Designing a minibinder for an ArsR family regulator

The target is an ArsR family transcriptional regulator from Paenibacillus sp. 1011MAR3C5.

Target sequence: MVEYIDDNEQLDRIFHALSDGTRREMLKLMAERERTVSELAEPFAMSLAAASKHVKVLEHAGLLHRTVQGRTHHCRLESDTMAQAMKWLKFYERIWTASFDALERELMGGLSEDE

Starting binder sequence: SSPEQRAAKRRRLRELLALRRELKAWHETVGRRLRNASGENIARAVIAYIELVEIIPPAVRYIIEERAALN

Modelled complex:
């Protein structure tokens, strides 16, 4: 029997994690190369504890994989989880395209009514 | 309504169309990157689109509300 993962619950975690600007910047850093938690904290002038809190949110969303070497925590981006976000955003992108078309019709209708 | 009122309404509608056109162009540019992303580009494309979408909905709502105020 194939084990089902709740896609809505995972997707909620992903977009919650992505809703914070600091976490998005941390993900950009990890997209360049693997980073330690210290390296993720440095650009934001935040404590290791504060950075670790962000890393935990990203990890719970599945957006990074963490490995431990001694007391050092290494964080690597999870491409498959990011691809799940991309799939939903491609659908969302189509909705906004339709919304721009509808907005054009509404505005052009206003111009036509005055003729 | 007076000719002056009609002219002002048409000017505002044209301003809103111009703003809508610029927002659509931005959205299409970043959306194209999202649609074409593969491999290691996926994360950057996703983040770029999310950052744009934080701007687009309030801007579109502004246009909708301004249009409604002209009725």
């Amino acid at each position: 029997m194939v084990e089902y993962i709740d896609d809505n619950e995972q997707l909620d975690r992903i977009f919650h994690a992505l809703s914070d600007g600091t976490r998005r910047e941390m993900l950009k850093l990890m997209a360049e190369r693997e980073r330690t938690v210290s390296e993720l904290a440095e650009p934001f002038a935040m404590s290791l504890a504060a950075a670790s809190k962000h890393v935990k949110v990203l990890e719970h969303a599945g957006l990074l994989h963490r490995t431990v070497q001694g007391r050092t925590h290494h964080c690597r981006l999870e491409s498959d989880t990011m691809a799940q976000a991309m799939k939903w955003l491609k659908f969302y992108e189509r909705i906004w395209t339709a919304s721009f078309d509808a907005l054009e019709r509404e505005l052009m209708g206003g111009l036509s009514e005055d003729e | 309504s007076s000719p002056e009122q009609r002219a002002a309404k048409r000017r505002r509608l044209r301003e809103l169309l111009a703003l809508r056109r610029e927002l659509k162009a931005w959205h299409e540019t970043v959306g194209r990157r999202l649609r074409n992303a593969s491999g290691e580009n996926i994360a950057r494309a996703v983040i770029a689109y999310i950052e744009l979408v934080e701007i687009i909905p309030p801007a579109v709502r502004y246009i909708i509300e301004e249009r409604a105020a002209l009725n």

Every structure and binding outcome here is a prediction from modeled complexes, not a measurement.

What happens if the binder's Leu16 goes to Thr, in its first helix, and Glu54 to Asp, in its second?

Prediction: The variant is expected to be a much weaker binder, so the starting sequence remains the working design. Thr16 still meets the target's Leu107, and Asp54 keeps the salt bridge to target Arg24. Elsewhere, binder Val60 loses target Phe100, and binder Arg67 loses its salt bridge to target Glu106. Shorter side chains may loosen the fit, though these contacts hardly explain so large a drop.

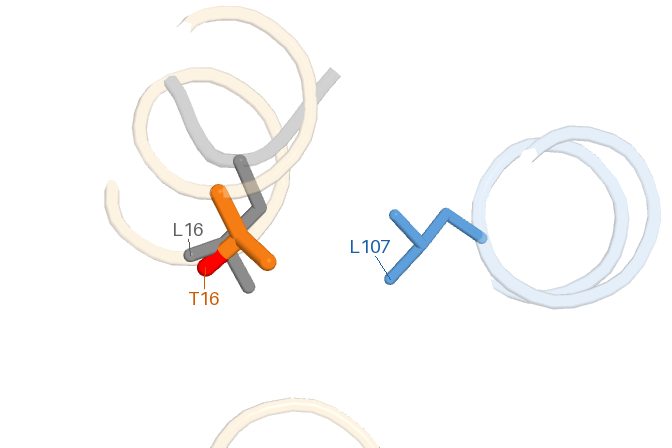
Leu16 to Thr beside target Leu107, with the old side chain gray, the new one orange and target residues blue. Each close-up shows one of several predicted models, with close polar atoms joined by dashes; the text goes by what most predictions agree on, which may be fewer bonds.

What about Leu16 to Tyr with Arg20 to Lys, both in the binder's first helix?

Prediction: The calculation strongly disfavors the pair and finds no reliable binding arrangement. In the working design, Leu16 rests on target Leu107, while Arg20 hydrogen-bonds to the backbone of target Phe100 and pairs with target Glu104. Without a trustworthy model, the cause stays open.

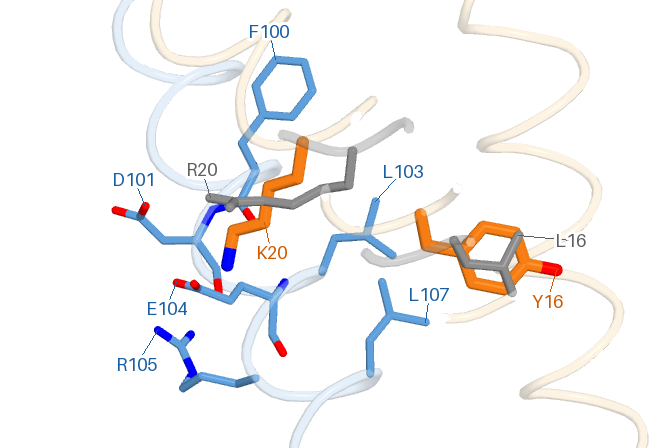
Arg20 to Lys and Leu16 to Tyr, overlaid on the earlier pose near target Phe100, Glu104 and Leu107.

How does the binder fare with Arg35 to Thr in the first helix and Ala43 to Gln in the second?

Prediction: It is predicted to bind far more weakly. Arg35 forms a salt bridge with target Glu93, whereas Thr35 only grazes target Lys90. Ala43 sits against target Leu77 and Met82, and Gln43 keeps only Leu77. Binder Ile47 and Glu51 also lose target Arg24. Lost charge pairs and a polar amide on a hydrophobic patch could both contribute.

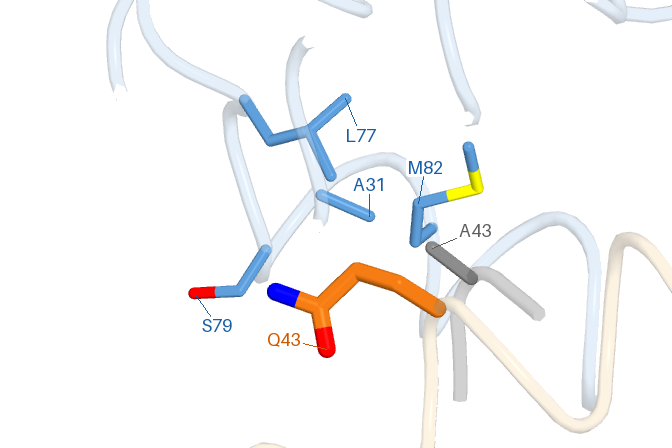
Ala43 to Gln near target Leu77 and Met82.

Suppose the second helix takes Ile47 to Phe and Glu51 to Phe. What then?

Prediction: This variant underperforms badly in silico, with no dependable model of the complex. Ile47 ordinarily lies against the target's Arg24, Leu27 and Lys28, and Glu51 forms salt bridges with that arginine and lysine. Phenylalanine cannot supply the negative charge, and the rings may be too bulky here.

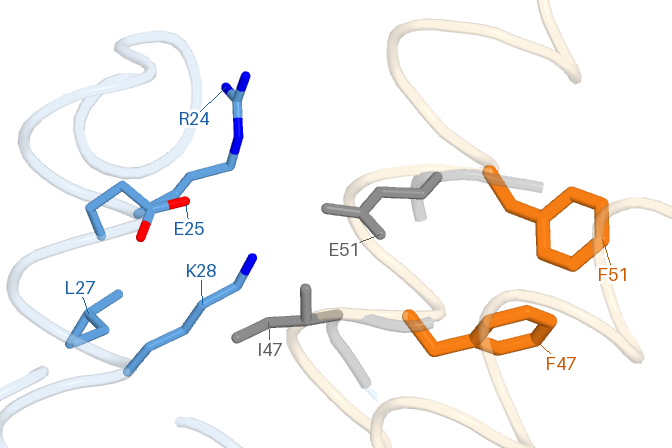
Ile47 to Phe and Glu51 to Phe beside target Arg24, Glu25, Leu27 and Lys28.

What follows from Ile42 to Leu and Ala43 to Tyr, neighbors in the binder's second helix?

Prediction: A weaker binder is expected. Leu42 keeps isoleucine's contacts with target Met82, Ala83 and Met86. Tyr43 retains alanine's partners, reaches target Leu27, and hydrogen-bonds to the target backbone at Leu63 and Glu78, while binder Val53 loses target Tyr92. The contacts do not readily explain the decline, and a longer reach need not mean a better fit.

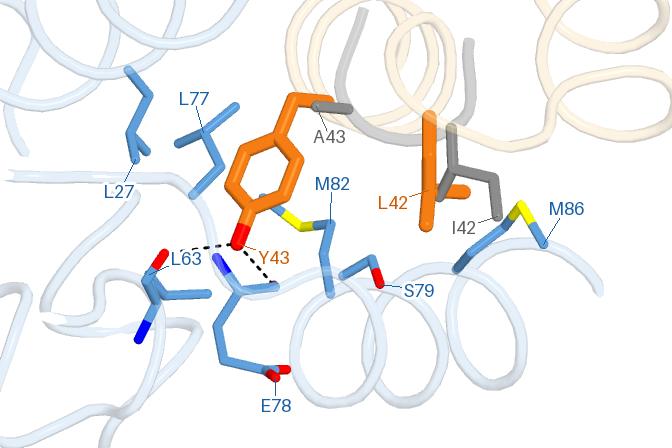
Ala43 to Tyr and Ile42 to Leu among target Leu27, Leu63, Leu77, Glu78, Met82 and Met86.

What do Arg20 to Thr and Lys24 to Asn do in the first helix?

Prediction: The variant is predicted to bind more tightly and becomes the working design. Thr20 keeps contact with target Leu103 but gives up arginine's backbone hydrogen bond and its salt bridge to target Glu104. Asn24 stays on target Phe100 without lysine's bridge to target Asp101. Binder Arg21 now pairs with Glu104, so the shorter side chains may make room for a neighbor to take over. Neither replacement can be credited alone.

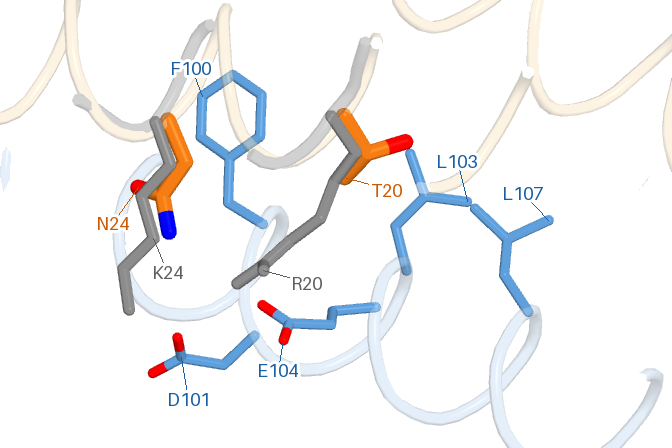
Arg20 to Thr and Lys24 to Asn near target Phe100, Asp101, Leu103 and Glu104.

Where do Arg10 to Lys and Ile64 to Met lead, near opposite ends of the binder's chain?

Prediction: Expected binding is about the same, and neither replacement is kept. Lys10 touches target Leu111 as arginine does and adds a hydrogen bond to its backbone. Position 64 only brushes target Leu103 with either side chain. These peripheral sites seem to tolerate similar chemistry.

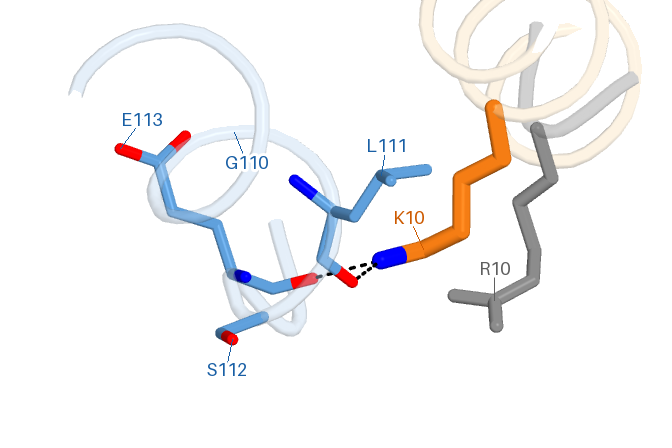
Arg10 to Lys beside target Gly110 and Leu111.

How about Leu17 to Ile in the first helix and Glu54 to Asn in the second?

Prediction: The calculation shows no clear preference, so the working design stands. Ile17 stays on target Leu107 and Met108, trading target Glu104 for Leu111. Asn54 loses the salt bridge and scarcely reaches target Arg24. That bridge may be dispensable, unless the new hydrophobic contact offsets its loss.

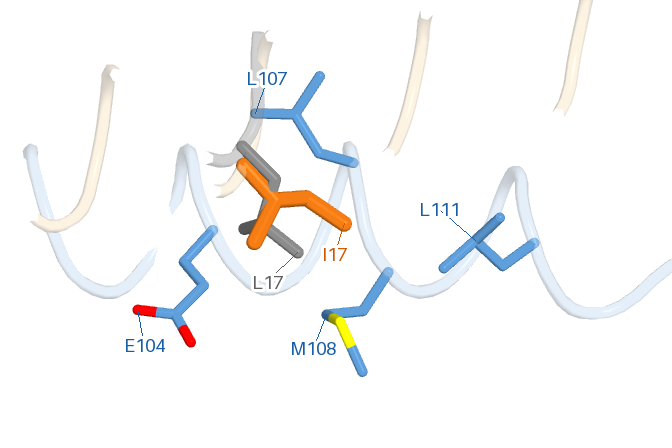
Leu17 to Ile among target Glu104, Leu107, Met108 and Leu111.

What is the effect of Ala43 to Ile with Ile56 to Val, both in the second helix?

Prediction: Much weaker binding is predicted. In the working design Ala43 touches target Met82, and Ile43 extends to target Leu27 and Leu77 too. Val56 keeps isoleucine's partners, target Trp96 and Phe100. No loss of contact accounts for the result, but position 43 may fit alanine closely, or valine may cover the rings less well.

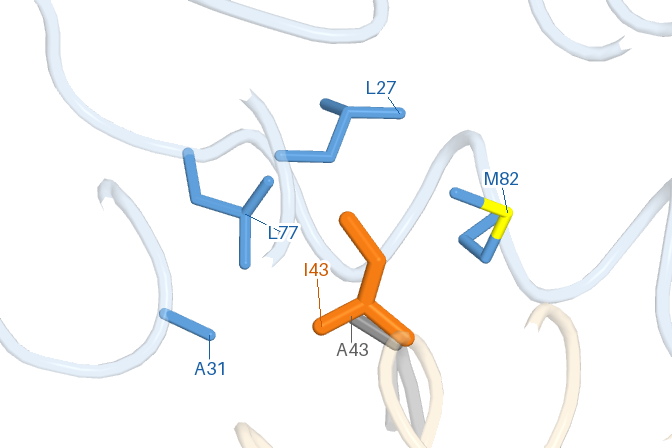
Ala43 to Ile near target Leu27, Leu77 and Met82.

And if Gly31 goes to Gln in the first helix, and Tyr49 to Arg in the second?

Prediction: The pair is heavily disfavored by the calculation, which cannot place the binder with confidence. Gly31 makes only glancing contact with target Glu93, and Tyr49 lies on target Leu89 and Glu93. Arginine may be a poor substitute for a ring against leucine, or glutamine may lack room.

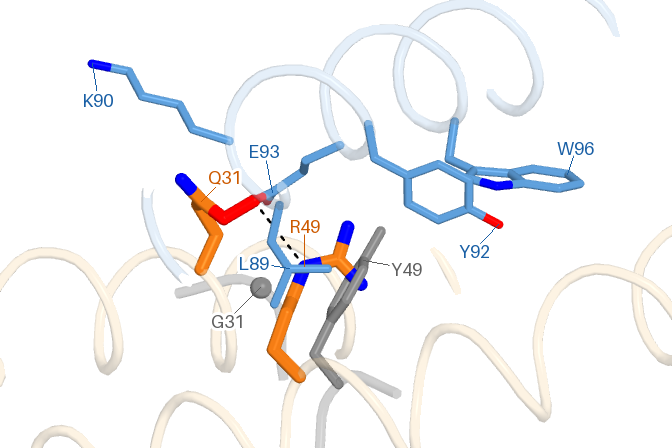
Tyr49 to Arg and Gly31 to Gln near target Leu89, Tyr92, Glu93 and Trp96.

What comes of Asn24 to Arg in the first helix with Ile50 to Tyr in the second?

Prediction: The variant roughly ties the working design in silico and is set aside. The binder's new Arg24 keeps target Phe100 and adds salt bridges to target Asp101 and Glu104. Tyr50 retains the target's Phe15 and Leu18 but leaves Leu89 for Ser19 and Arg24. Both sites may be tolerant, or a gain may cancel a loss.

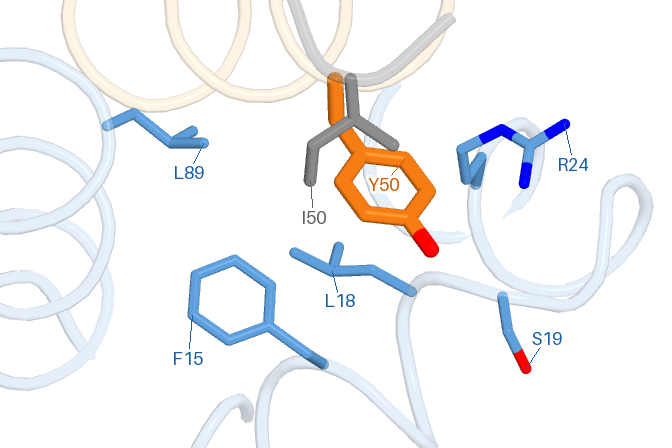
Ile50 to Tyr among target Phe15, Leu18, Ser19, Arg24 and Leu89.

What should we expect from Leu34 to Pro in the first helix and Arg44 to Lys in the second?

Prediction: A far weaker binder is expected, and no credible bound arrangement emerges. Leu34 normally nestles against target Met86, Leu89 and Lys90, while Arg44 only skims target Ala31 and Glu32. Proline is the likelier cause, since it removes a hydrophobic side chain and cannot donate the backbone hydrogen bond a helix needs, but this step does not isolate it.

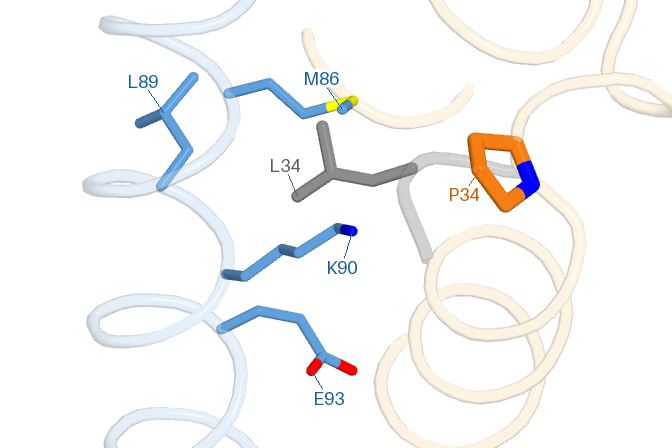
Leu34 to Pro, overlaid on the earlier pose near target Met86, Leu89 and Lys90.

How does the first helix respond to Leu13 to Val and Leu17 to Met?

Prediction: The design is predicted to bind more weakly. Val13 keeps target Leu111 but loses Gly110. Met17 holds target Leu107 and Met108 and swaps Glu104 for Leu111. Binder Arg14 loses Leu111, and binder Arg67 its bridge to target Glu106. Isoleucine makes the same swap at 17 without evident cost, which casts some suspicion on the shorter valine.

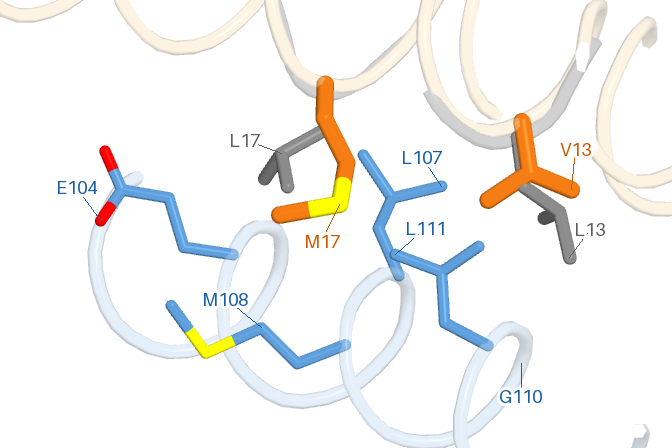
Leu17 to Met and Leu13 to Val along target Leu107, Met108, Gly110 and Leu111.

What of Leu23 to Phe in the first helix and Arg44 to Tyr in the second?

Prediction: Computed binding is essentially unchanged, and neither is carried forward. Phe23 meets target Phe100 just as leucine does. Tyr44 lies against target Lys28 and Ala31, where arginine makes little contact, but binder Ile47 loses target Leu27. Both sites appear to accept a ring.

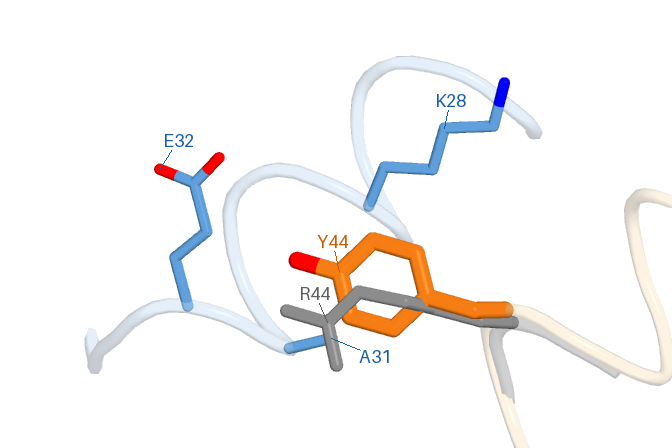
Arg44 to Tyr near target Lys28, Ala31 and Glu32.

What happens with Glu28 to Asn in the first helix and Tyr49 to Ser in the second?

Prediction: The variant underperforms by a wide margin in silico, and its position on the target is uncertain. Asparagine removes a negative charge that sits close to target Glu93, which in principle eases repulsion. Serine, however, is too small to cover target Leu89 and Glu93 as Tyr49 does. Losing the ring is a plausible cause, shared with the arginine variant.

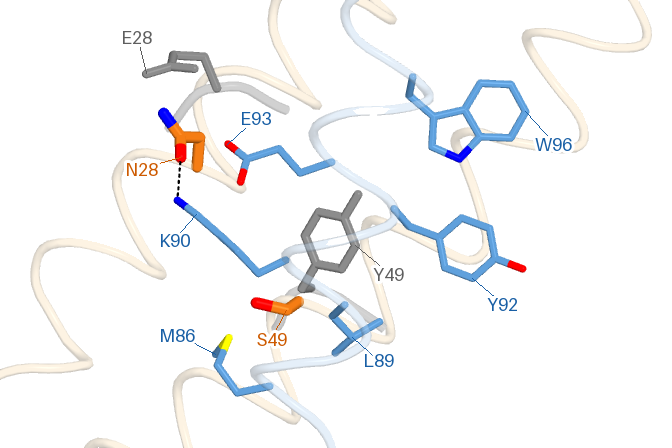
Tyr49 to Ser and Glu28 to Asn near target Leu89, Tyr92, Glu93 and Trp96.

How do Arg44 to His and Pro57 to Ala play out in the second helix?

Prediction: The result is expected to be a stronger binder and becomes the working design. His44 rests on target Lys28, replacing arginine's faint contacts with target Ala31 and Glu32. Ala57 keeps proline's contact with target Trp96, which binder Val53 now reaches too. Binder Ile47 loses target Leu27, and binder Glu51 its bridge to Lys28. Removing proline may let the helix settle against the tryptophan, although histidine could also contribute.

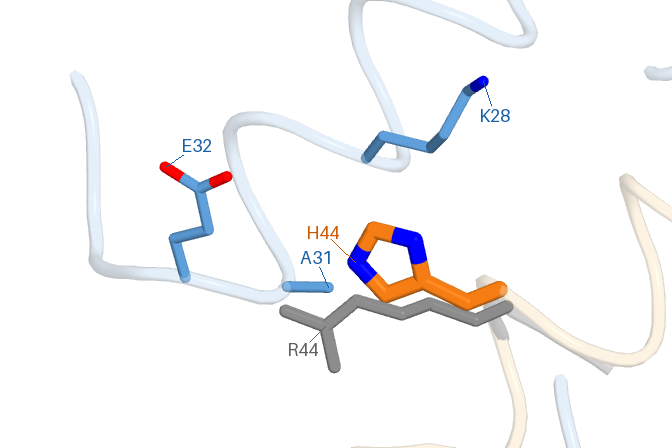
Arg44 to His beside target Lys28, Ala31 and Glu32.

What if the same helix takes Ala43 to Gly and Tyr49 to Met?

Prediction: The calculation strongly disfavors this variant. Gly43 has only marginal contact with target Met82, on which alanine rests. Met49 keeps target Leu89 but loses tyrosine's contact with target Glu93. Binder His44 shifts from target Lys28 to Ala31, and binder Lys9 loses its bridge to target Asp114. Reduced coverage and glycine's poor helix-forming tendency may both matter.

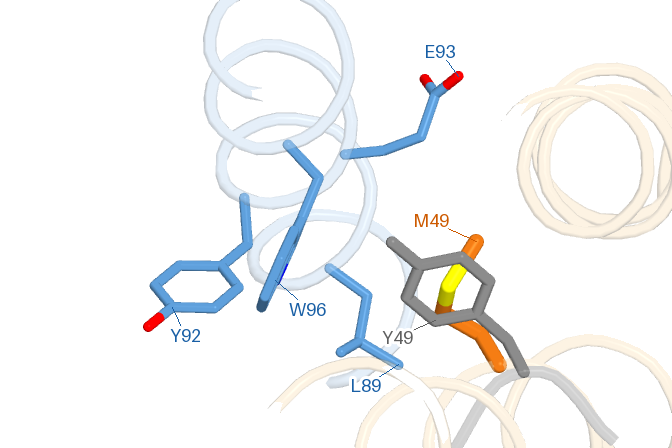
Tyr49 to Met near target Leu89, Tyr92, Glu93 and Trp96.

What results from Leu23 to Phe in the first helix, paired with Glu51 to Gln in the second?

Prediction: Weaker binding is predicted, so the working design stays. Phe23 again meets target Phe100. Gln51 escapes repulsion from target Glu25 but forfeits the salt bridge to target Arg24, and binder His44 loses target Lys28. Since Phe23 appears tolerated in an earlier step, the missing charge is the likelier cause.

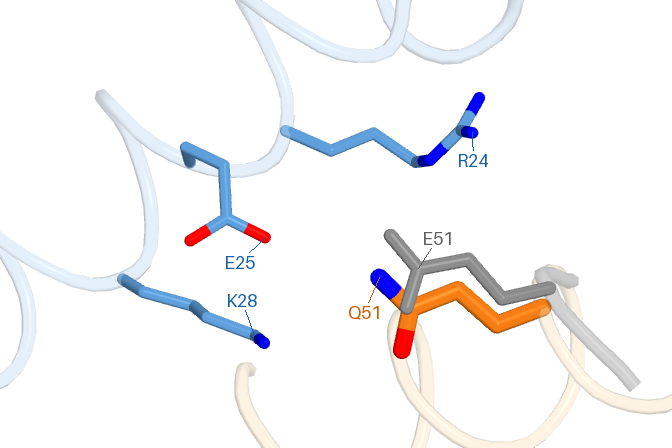
Glu51 to Gln beside target Arg24, Glu25 and Lys28.

The best design overall carries Arg20 to Thr, Lys24 to Asn, Arg44 to His and Pro57 to Ala. It is predicted to bind far more tightly than the starting design, with a confidently modeled interface.

Final sequence: SSPEQRAAKRRRLRELLALTRELNAWHETVGRRLRNASGENIAHAVIAYIELVEIIAPAVRYIIEERAALN

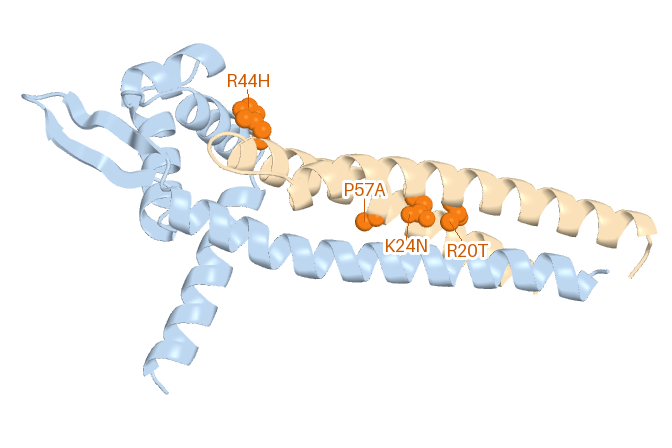
The final complex, with the target pale blue, the binder pale orange and side chains that differ from the start as orange spheres.

What does this target want from a binder? The predictions favor a long, mostly hydrophobic face. Binder Leu13, Leu16 and Leu17 cover the target's stretch from Leu107 to Leu111. Binder Leu23, His27, Val53, Ile56, Ala57 and Val60 surround target Trp96 and Phe100. Binder Leu34, Ile42, Ala43, Val46, Tyr49 and Ile50 cover the patch around target Met82, Met86 and Leu89. Alanine at 43 and tyrosine at 49 look especially worth keeping, as every variant replacing either is disfavored.

Around that face, the favored design places binder Glu51 against target Arg24, binder Arg35 against target Glu93, and binder Arg21 against target Glu104. The calculation prefers short polar side chains at binder positions 20 and 24, and histidine at 44 together with alanine at 57. It argues against proline at 34 or 57, shortening the leucines at 13 and 16, removing the charge at 51, and adding bulk merely to gain contacts. Because every replacement comes with a partner, these preferences for single positions remain inferences.